# Fitting a nanobody to a strand and a helix on dynein light chain

The edge of a β-strand and the face of a helix ask different things of a binder. A strand offers backbone groups that need precisely aligned hydrogen-bond partners, while a helix presents side chains, here mostly polar ones. This site, on a dynein light chain from Opisthorchiidae, had both.

Target sequence, possibly one domain of the protein: MSEQNATVKVCDMNEQKKSKVVQLAQEAVSRFNSSKEIAGYLKTKLEEAYEGNWHCIVGRDFGSKISQEEGNFIFFYIGDRAFQMYKFG

Starting nanobody: QVQLQESGGGLEQPGGSLRLSCATSGVISRLPNIGWYRQAPGKQRELVATFPGGSGPEYADFVEGRFTISRDNAKNTVYLQMNGLRPEDTAVYYCHALKFEGDEEVAFFYWGQGTQVTVSS

The predicted pose of the binder on its target:
């Protein structure tokens, strides 16, 4: 089976949440090719697993500036695709 | 590097049981996530059960209490006890692990070769 990795750039999550989010992203890319579908899957799964409103941005090249609830932000890559997930609201 | 080797698959009748094993070359108590996925022909790979690091097991809804994931840290082995097997459980079952390296900056995804489970109709 081929290996792939995720490279975490920014994260203020605890280890358990970080591991869950990265695992969910790997599942999402194995199921979907569209960045929109990947983001939708991740939002749904995060809101099933954790309380609150989660926001997911997936793509190859974007800038962002957001505010998040402390302990609930992550930004990482799988391949050339960037993932930004955070809780707010 | 983590190597994963599944065993214990086979042919069973509906209502039967199987126990899958995943031998690992790494220390499983250090893996943030380890567990089982499955893939039926023509379907996407889906989570079955997982041990997230430091937490109790999580199961997919379709398991409906029929499967139990467990681990033996001394043997670096993870198990999936499958009871009440149904034809829709027919799939290749994969052991999967997540490991962070490089001061927790890089997560590696590891997959075993898979073990076939077939439940006759």
């Amino acid at each position: 089976m081929s290996e792939q990795n995720a490279t975490v750039k920014v994260c203020d999550m605890n280890e358990q949440k970080k591991s869950k989010v990265v695992q969910l992203a790997q599942e999402a890319v194995s199921r979907f090719n569209s960045s929109k579908e990947i983001a939708g899957y991740l939002k749904t799964k995060l809101e099933e697993a954790y309380e609150g409103n989660w926001h997911c941005i997936v793509g190859r090249d974007f800038g962002s500036k957001i505010s998040q609830e402390e302990g609930n932000f992550i930004f990482f890559y799988i391949g050339d695709r960037a993932f930004q997930m955070y809780k707010f609201g | 590097q983590v190597q994963l080797q599944e065993s214990g698959g086979g042919l069973e009748q509906p209502g039967g049981s199987l126990r899958l094993s995943c031998a690992t070359s790494g220390v499983i108590s250090r893996l943030p996530n380890i567990g089982w996925y499955r893939q039926a022909p023509g379907k996407q790979r889906e989570l079955v059960a997982t041990f997230p690091g430091g937490s109790g097991p999580e199961y997919a809804d379709f398991v409906e209490g029929r499967f139990t994931i467990s681990r033996d840290n001394a043997k670096n082995t993870v198990y999936l006890q499958m009871n009440g097997l149904r034809p829709e459980d027919t799939a290749v079952y994969y052991c999967h692990a997540l490991k962070f390296e490089g001061d927790e900056e890089v997560a590696f995804f590891y997959w075993g070769q898979g073990t076939q489970v077939t439940v006759s109709s």

All structures and outcomes here were computed, and none was measured in an assay. Numbering runs sequentially along each chain, without an antibody scheme.

The nanobody's CDR3 loop paired with the target strand from Asn5 to Val8, while CDR2, CDR3 and the framework met the helix from Gln16 to Arg31. At each step, a script changed the best design so far, the incumbent. Changed residues always belong to the binder.

## Step 1: Glu58Phe + Val106Ile + Phe109Ser

In CDR2, Glu58 formed a salt bridge with target Lys20. In CDR3, Val106 touched target Asn5, and Phe109 lay against target Gln4, Asn5, Ala6, Val22 and Gln26.

The changes likely made the binder looser than the incumbent. No reliable pose emerged. Losing either the charge pair or the ring spanning strand and helix could have been responsible.

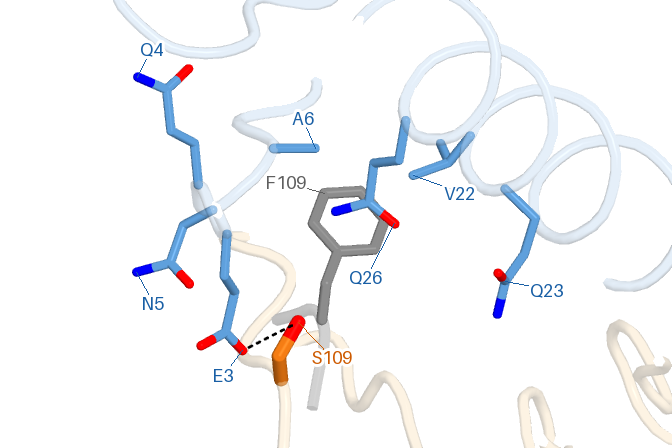
Phe109Ser near target Asn5, Val22 and Gln26, with the old side chain gray, the new one orange and target residues blue. These views use one predicted model apiece and draw its polar contacts as dashes; the description keeps to bonds found in a majority of the models.

## Step 2: Glu105Ile + Val106Trp + Ala107Tyr + Phe108Ala

Glu105 and Ala107 made backbone hydrogen bonds with target Val8 and Ala6, respectively. Val106 and Phe108 rested on target Asn5.

This variant was predicted to be a worse binder, and its placement was uncertain. Rewriting so much of the segment may have disturbed the strand pairing.

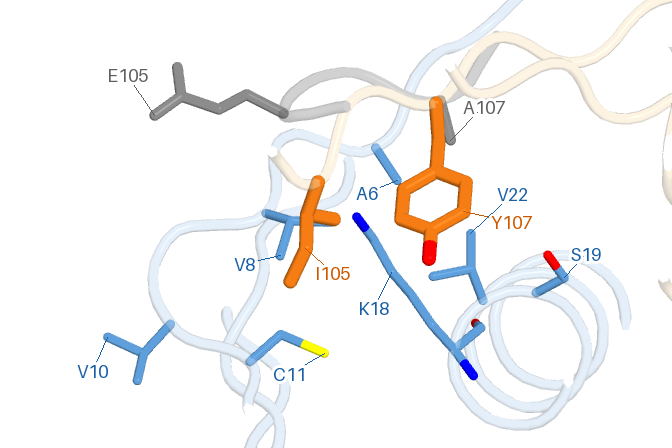
Ala107Tyr and Glu105Ile, laid onto the earlier pose near target Ala6 and Val8.

## Step 3: Val106Trp + Phe109His

Val106 touched target Asn5, while Phe109 reached across to target Val22 and Gln26.

The predicted call was reduced binding, without a dependable pose. Histidine is smaller and more polar than phenylalanine and may have filled the space poorly, though Trp106 could also have been at fault.

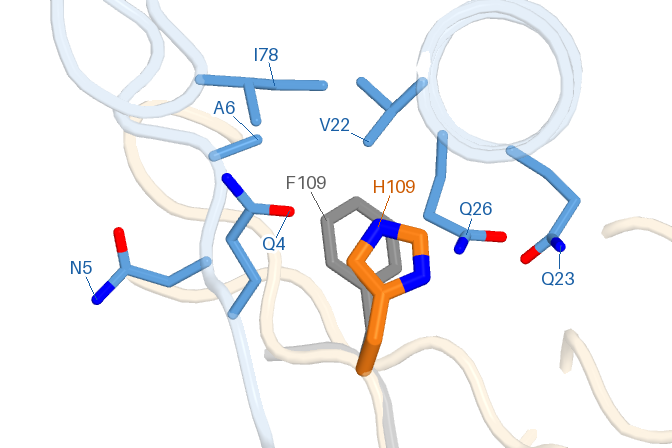
Phe109His, laid onto the earlier pose near target Ala6, Val22 and Gln26.

## Step 4: Gly53Thr + Glu104Gly

Gly53 in CDR2 grazed target Gln16. Glu104 in CDR3 hydrogen-bonded through its backbone to target Lys18, but sat near the similarly charged target Glu15.

Predicted affinity improved, and both changes were kept. Gly104 retained the backbone bond without the charge, plausibly relieving repulsion. Thr53 still only grazed Gln16, whose hydrogen bond passed from binder Ser55 to Gly54.

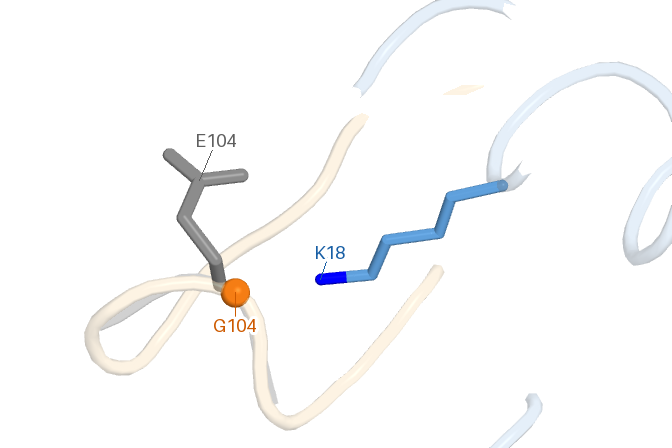
Glu104Gly beside target Lys18.

## Step 5: Phe109Leu

Phe109 covered target Gln4 through Ala6, along with Val22 and Gln26.

This change alone likely made the binder far looser, leaving no trustworthy pose. Leucine is hydrophobic too, so the position apparently needed the breadth and flatness of a ring.

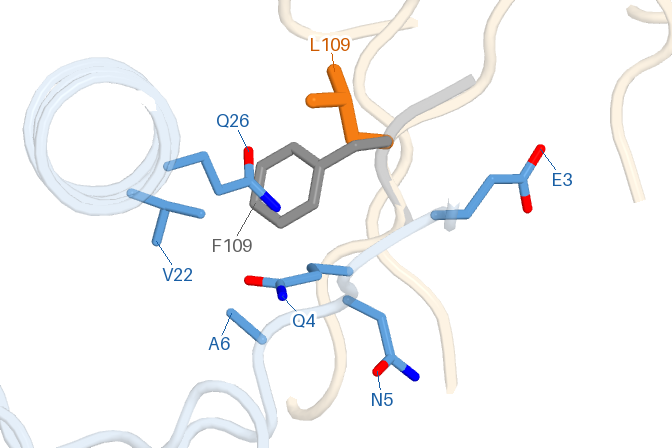
Phe109Leu near target Ala6, Val22 and Gln26.

## Step 6: Gly104Ser + Phe108Val + Phe109Trp

Gly104 bonded to target Lys18, Phe108 rested on target Asn5, and Phe109 spanned strand and helix.

The variant was computed to bind about as well as the incumbent, which stayed. Ser104 and Val108 preserved their predecessors' contacts. Trp109 held target Val22 and Gln26 but traded Gln4 through Ala6 for Glu3 and Gln23, suggesting that another large aromatic could serve.

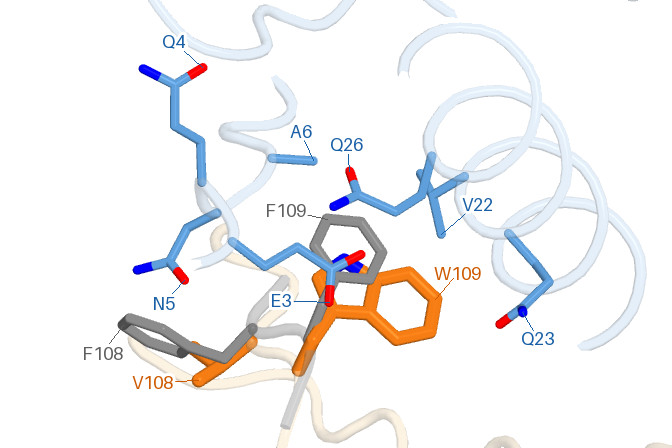
Phe109Trp and Phe108Val near target Glu3, Asn5, Val22 and Gln26.

## Step 7: Asn33Leu + Glu58Asp + Phe109Gly

Asn33 in CDR1 brushed target Gln23, Glu58 paired with target Lys20, and Phe109 lay between target Ala6 and Val22.

The prediction was greatly reduced binding, with no convincing pose. Removing the ring was the likeliest cause given step 5, though the other changes were not tested separately.

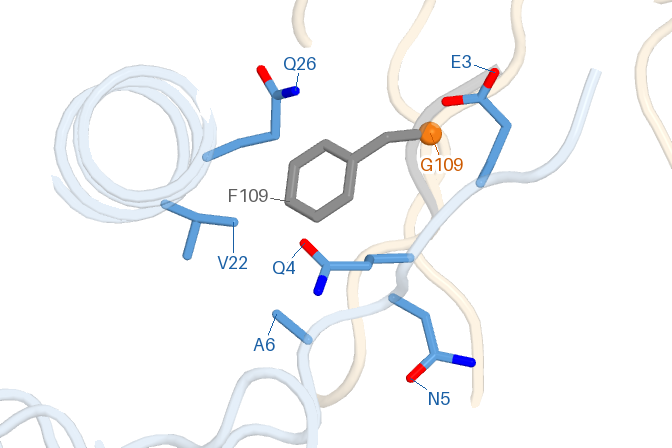
Phe109Gly, laid onto the earlier pose near target Ala6, Val22 and Gln26.

## Step 8: Pro32Asn

Pro32 in CDR1 made only glancing contact with target Ser19.

Modelled affinity improved, and Asn32 was carried forward. Its contact was just as faint, so the interface did not explain the gain. Replacing proline may have let the loop relax.

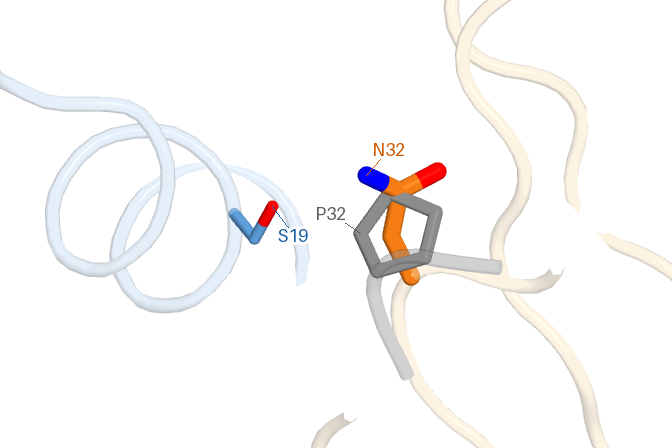
Pro32Asn beside target Ser19.

## Step 9: Pro52Ile + Glu105Thr

Pro52 in CDR2 had no consistent target contact, and Glu105 paired with the backbone of target Val8.

Together these likely made a tighter binder, the new incumbent. Ile52 settled against target Lys20, whose long hydrocarbon stem suits a nonpolar neighbor. Thr105 kept the pairing, and binder Asn33 gained a hydrogen bond to target Ser19. Both the added packing and threonine's preference for strands may have helped.

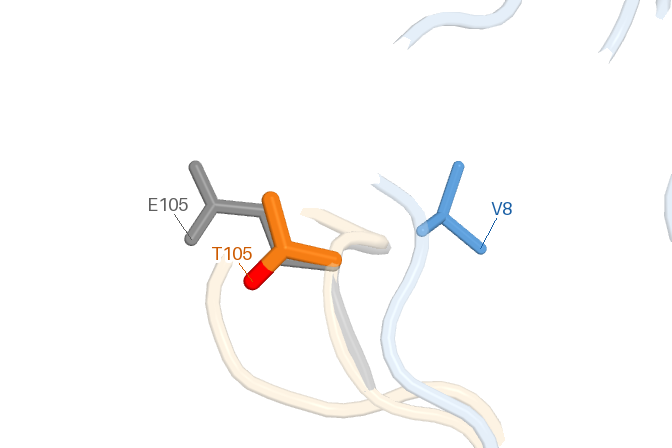
Glu105Thr beside target Val8.

## Step 10: Gly102Pro + Val106Thr + Phe108Tyr

Gly102 in CDR3 had no lasting target contact, while Val106 and Phe108 leaned on target Asn5.

The variant was predicted to be a better binder and became the incumbent. Thr106 and Tyr108 stayed on Asn5, and binder Phe100 reached target Val8. Pro102 remained clear of the target but may have stiffened the loop, while the new hydroxyls perhaps suited the polar surroundings.

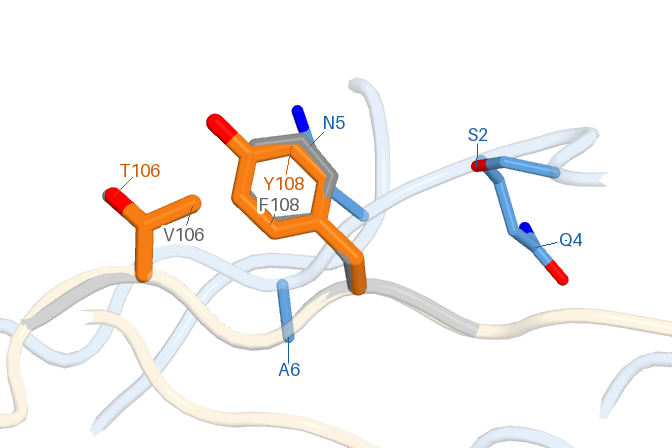
Val106Thr and Phe108Tyr around target Asn5.

## Step 11: Asn32Glu + Ser55Phe

Asn32 skimmed target Ser19, and Ser55 in CDR2 sat against target Gln16.

The computed call was sharply reduced binding. Phe55 still touched Gln16, but Glu32 put a negative charge near target Glu15, and binder Leu98 slipped off target Val22 and Gln23. Repulsion seemed a plausible cause, though the bulky ring may have contributed.

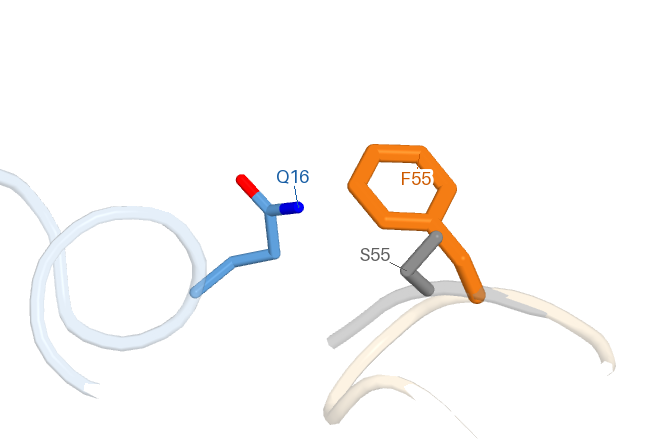
Ser55Phe beside target Gln16.

## Step 12: Leu98Tyr + Phe100Arg + Phe109Ala

In CDR3, Leu98 covered target Val22 and Gln23, and Phe100 touched target Val8, Lys18, Ser19 and Val22. Phe109 by now also reached target Ile78.

Predicted affinity worsened greatly, and no clear pose remained. The changes probably dismantled the hydrophobic cluster around Val22, and Arg100 would have brought positive charge near Lys18.

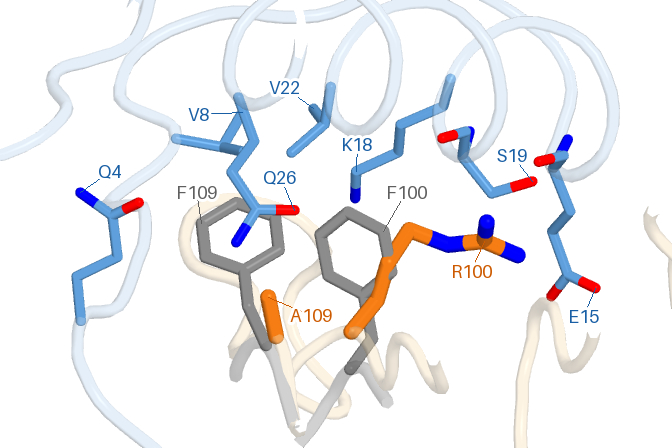
Phe109Ala and Phe100Arg, laid onto the earlier pose near target Val8, Lys18 and Val22.

## Step 13: Thr53Arg

Thr53 lightly touched target Glu15, Gln16 and Ser19.

The change likely left the binder neither tighter nor looser, and it was not kept. Arg53 formed a salt bridge with Glu15, but such pairs often barely repay the cost of shedding water.

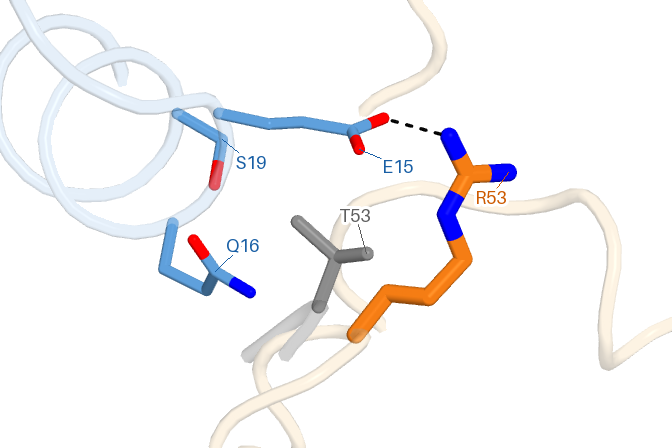
Thr53Arg near target Glu15, Gln16 and Ser19.

## Step 14: Asn32His + His96Asn + Gly104Met + Thr106Leu

Asn32 grazed target Ser19, and His96 in CDR3 touched target Gln23 and hydrogen-bonded to Gln26. Gly104 bonded to target Lys18, and Thr106 met target Asn5.

This variant was modelled as a worse binder. Yet Asn96 bonded to both glutamines, Met104 added packing on target Glu15 and Lys18, and the others kept their contacts. Nothing in these contacts explained the decline.

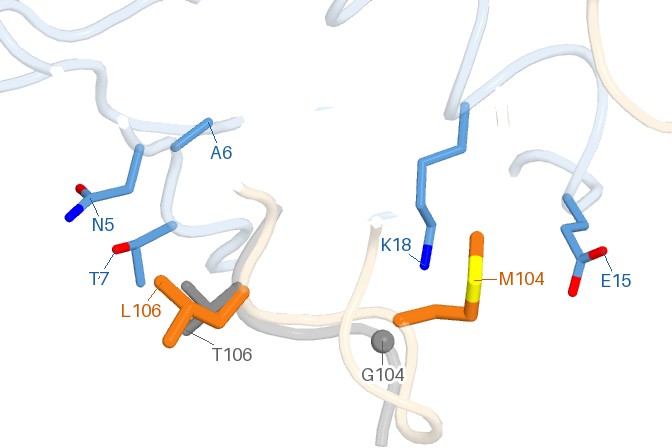
Gly104Met and Thr106Leu near target Glu15, Lys18 and Asn5.

## Step 15: Ile28Leu + Thr53Arg + Glu101Asp + Tyr108Trp

Ile28 in CDR1 and Glu101 in CDR3 had no regular target partners. Thr53 brushed the helix around target Gln16, and Tyr108 rested on target Asn5.

The predicted call was enhanced binding, and all the changes were kept. Leu28 and Asp101 stayed off the target, and Arg53 merely grazed Gln16, without its earlier salt bridge. Trp108 may have covered Asn5 more fully, but the source of the gain was unclear.

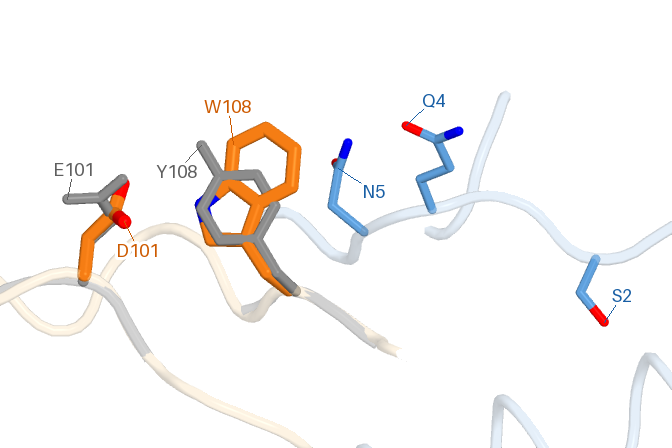
Tyr108Trp and Glu101Asp, with target Ser2, Gln4 and Asn5.

## Step 16: Gly54Arg + Ala107Phe

Gly54 hydrogen-bonded through its backbone to target Gln16, and Ala107 paired with target Ala6.

Computed affinity worsened, so the incumbent stayed. Phe107 kept the pairing and pushed in among target Val8, Val22, Phe76 and Ile78. However, Arg54 lost the Gln16 bond, and binder Asn33, Leu98 and Phe100 each lost a helix contact. The ring may have wedged the partners apart, or CDR2 may have needed its glycine.

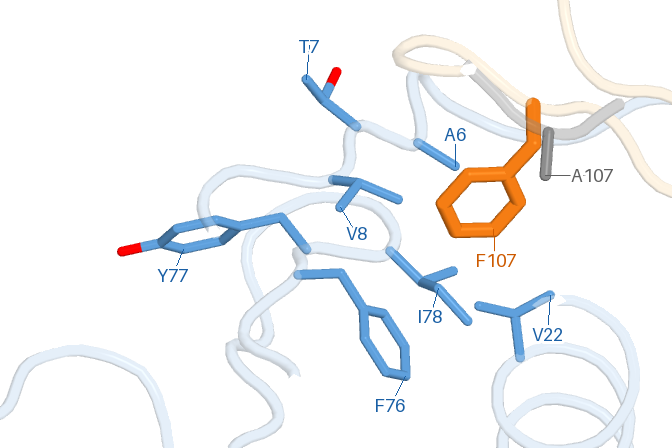
Ala107Phe among target Val8, Val22, Phe76 and Ile78.

## What this target wants

The overall best design came from step 15, with a confidently modelled interface and far better predicted binding than the start.

Final nanobody: QVQLQESGGGLEQPGGSLRLSCATSGVLSRLNNIGWYRQAPGKQRELVATFIRGSGPEYADFVEGRFTISRDNAKNTVYLQMNGLRPEDTAVYYCHALKFDPDGTTAWFYWGQGTQVTVSS

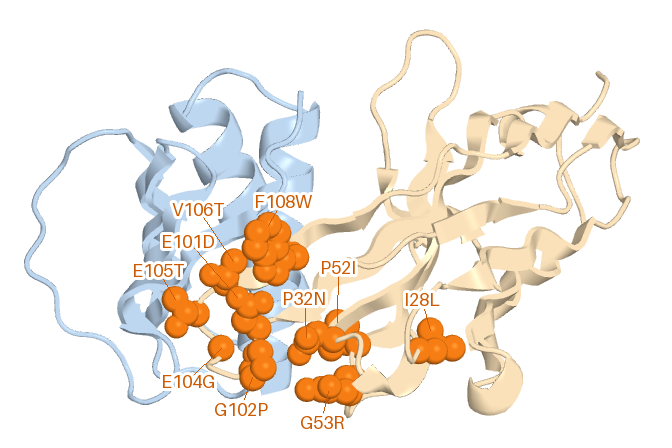
The final complex, with the target pale blue, the binder pale orange and side chains that differ from the start as orange spheres.

The predictions favored a large aromatic at binder position 109, between the target's strand and helix, with hydrophobic Leu98 and Phe100 alongside. They favored backbone pairing from binder Thr105 and Ala107 to target Val8 and Ala6, with threonine at 106 and an aromatic at 108 against target Asn5.

Along the helix, the preferred design met target Lys20 with nonpolar Ile52 and acidic Glu58. Binder Asn33, Tyr37 and His96 supplied hydrogen bonds to target Ser19, Gln23 and Gln26, while Gly54 and Gly104 offered their backbones to target Gln16 and Lys18.

Above all, the predictions argued against shrinking Phe109. More tentatively, since these changes came in groups, they disfavored acids at binder positions 32 and 104 near target Glu15, and bulky side chains at 54, 55 and 107.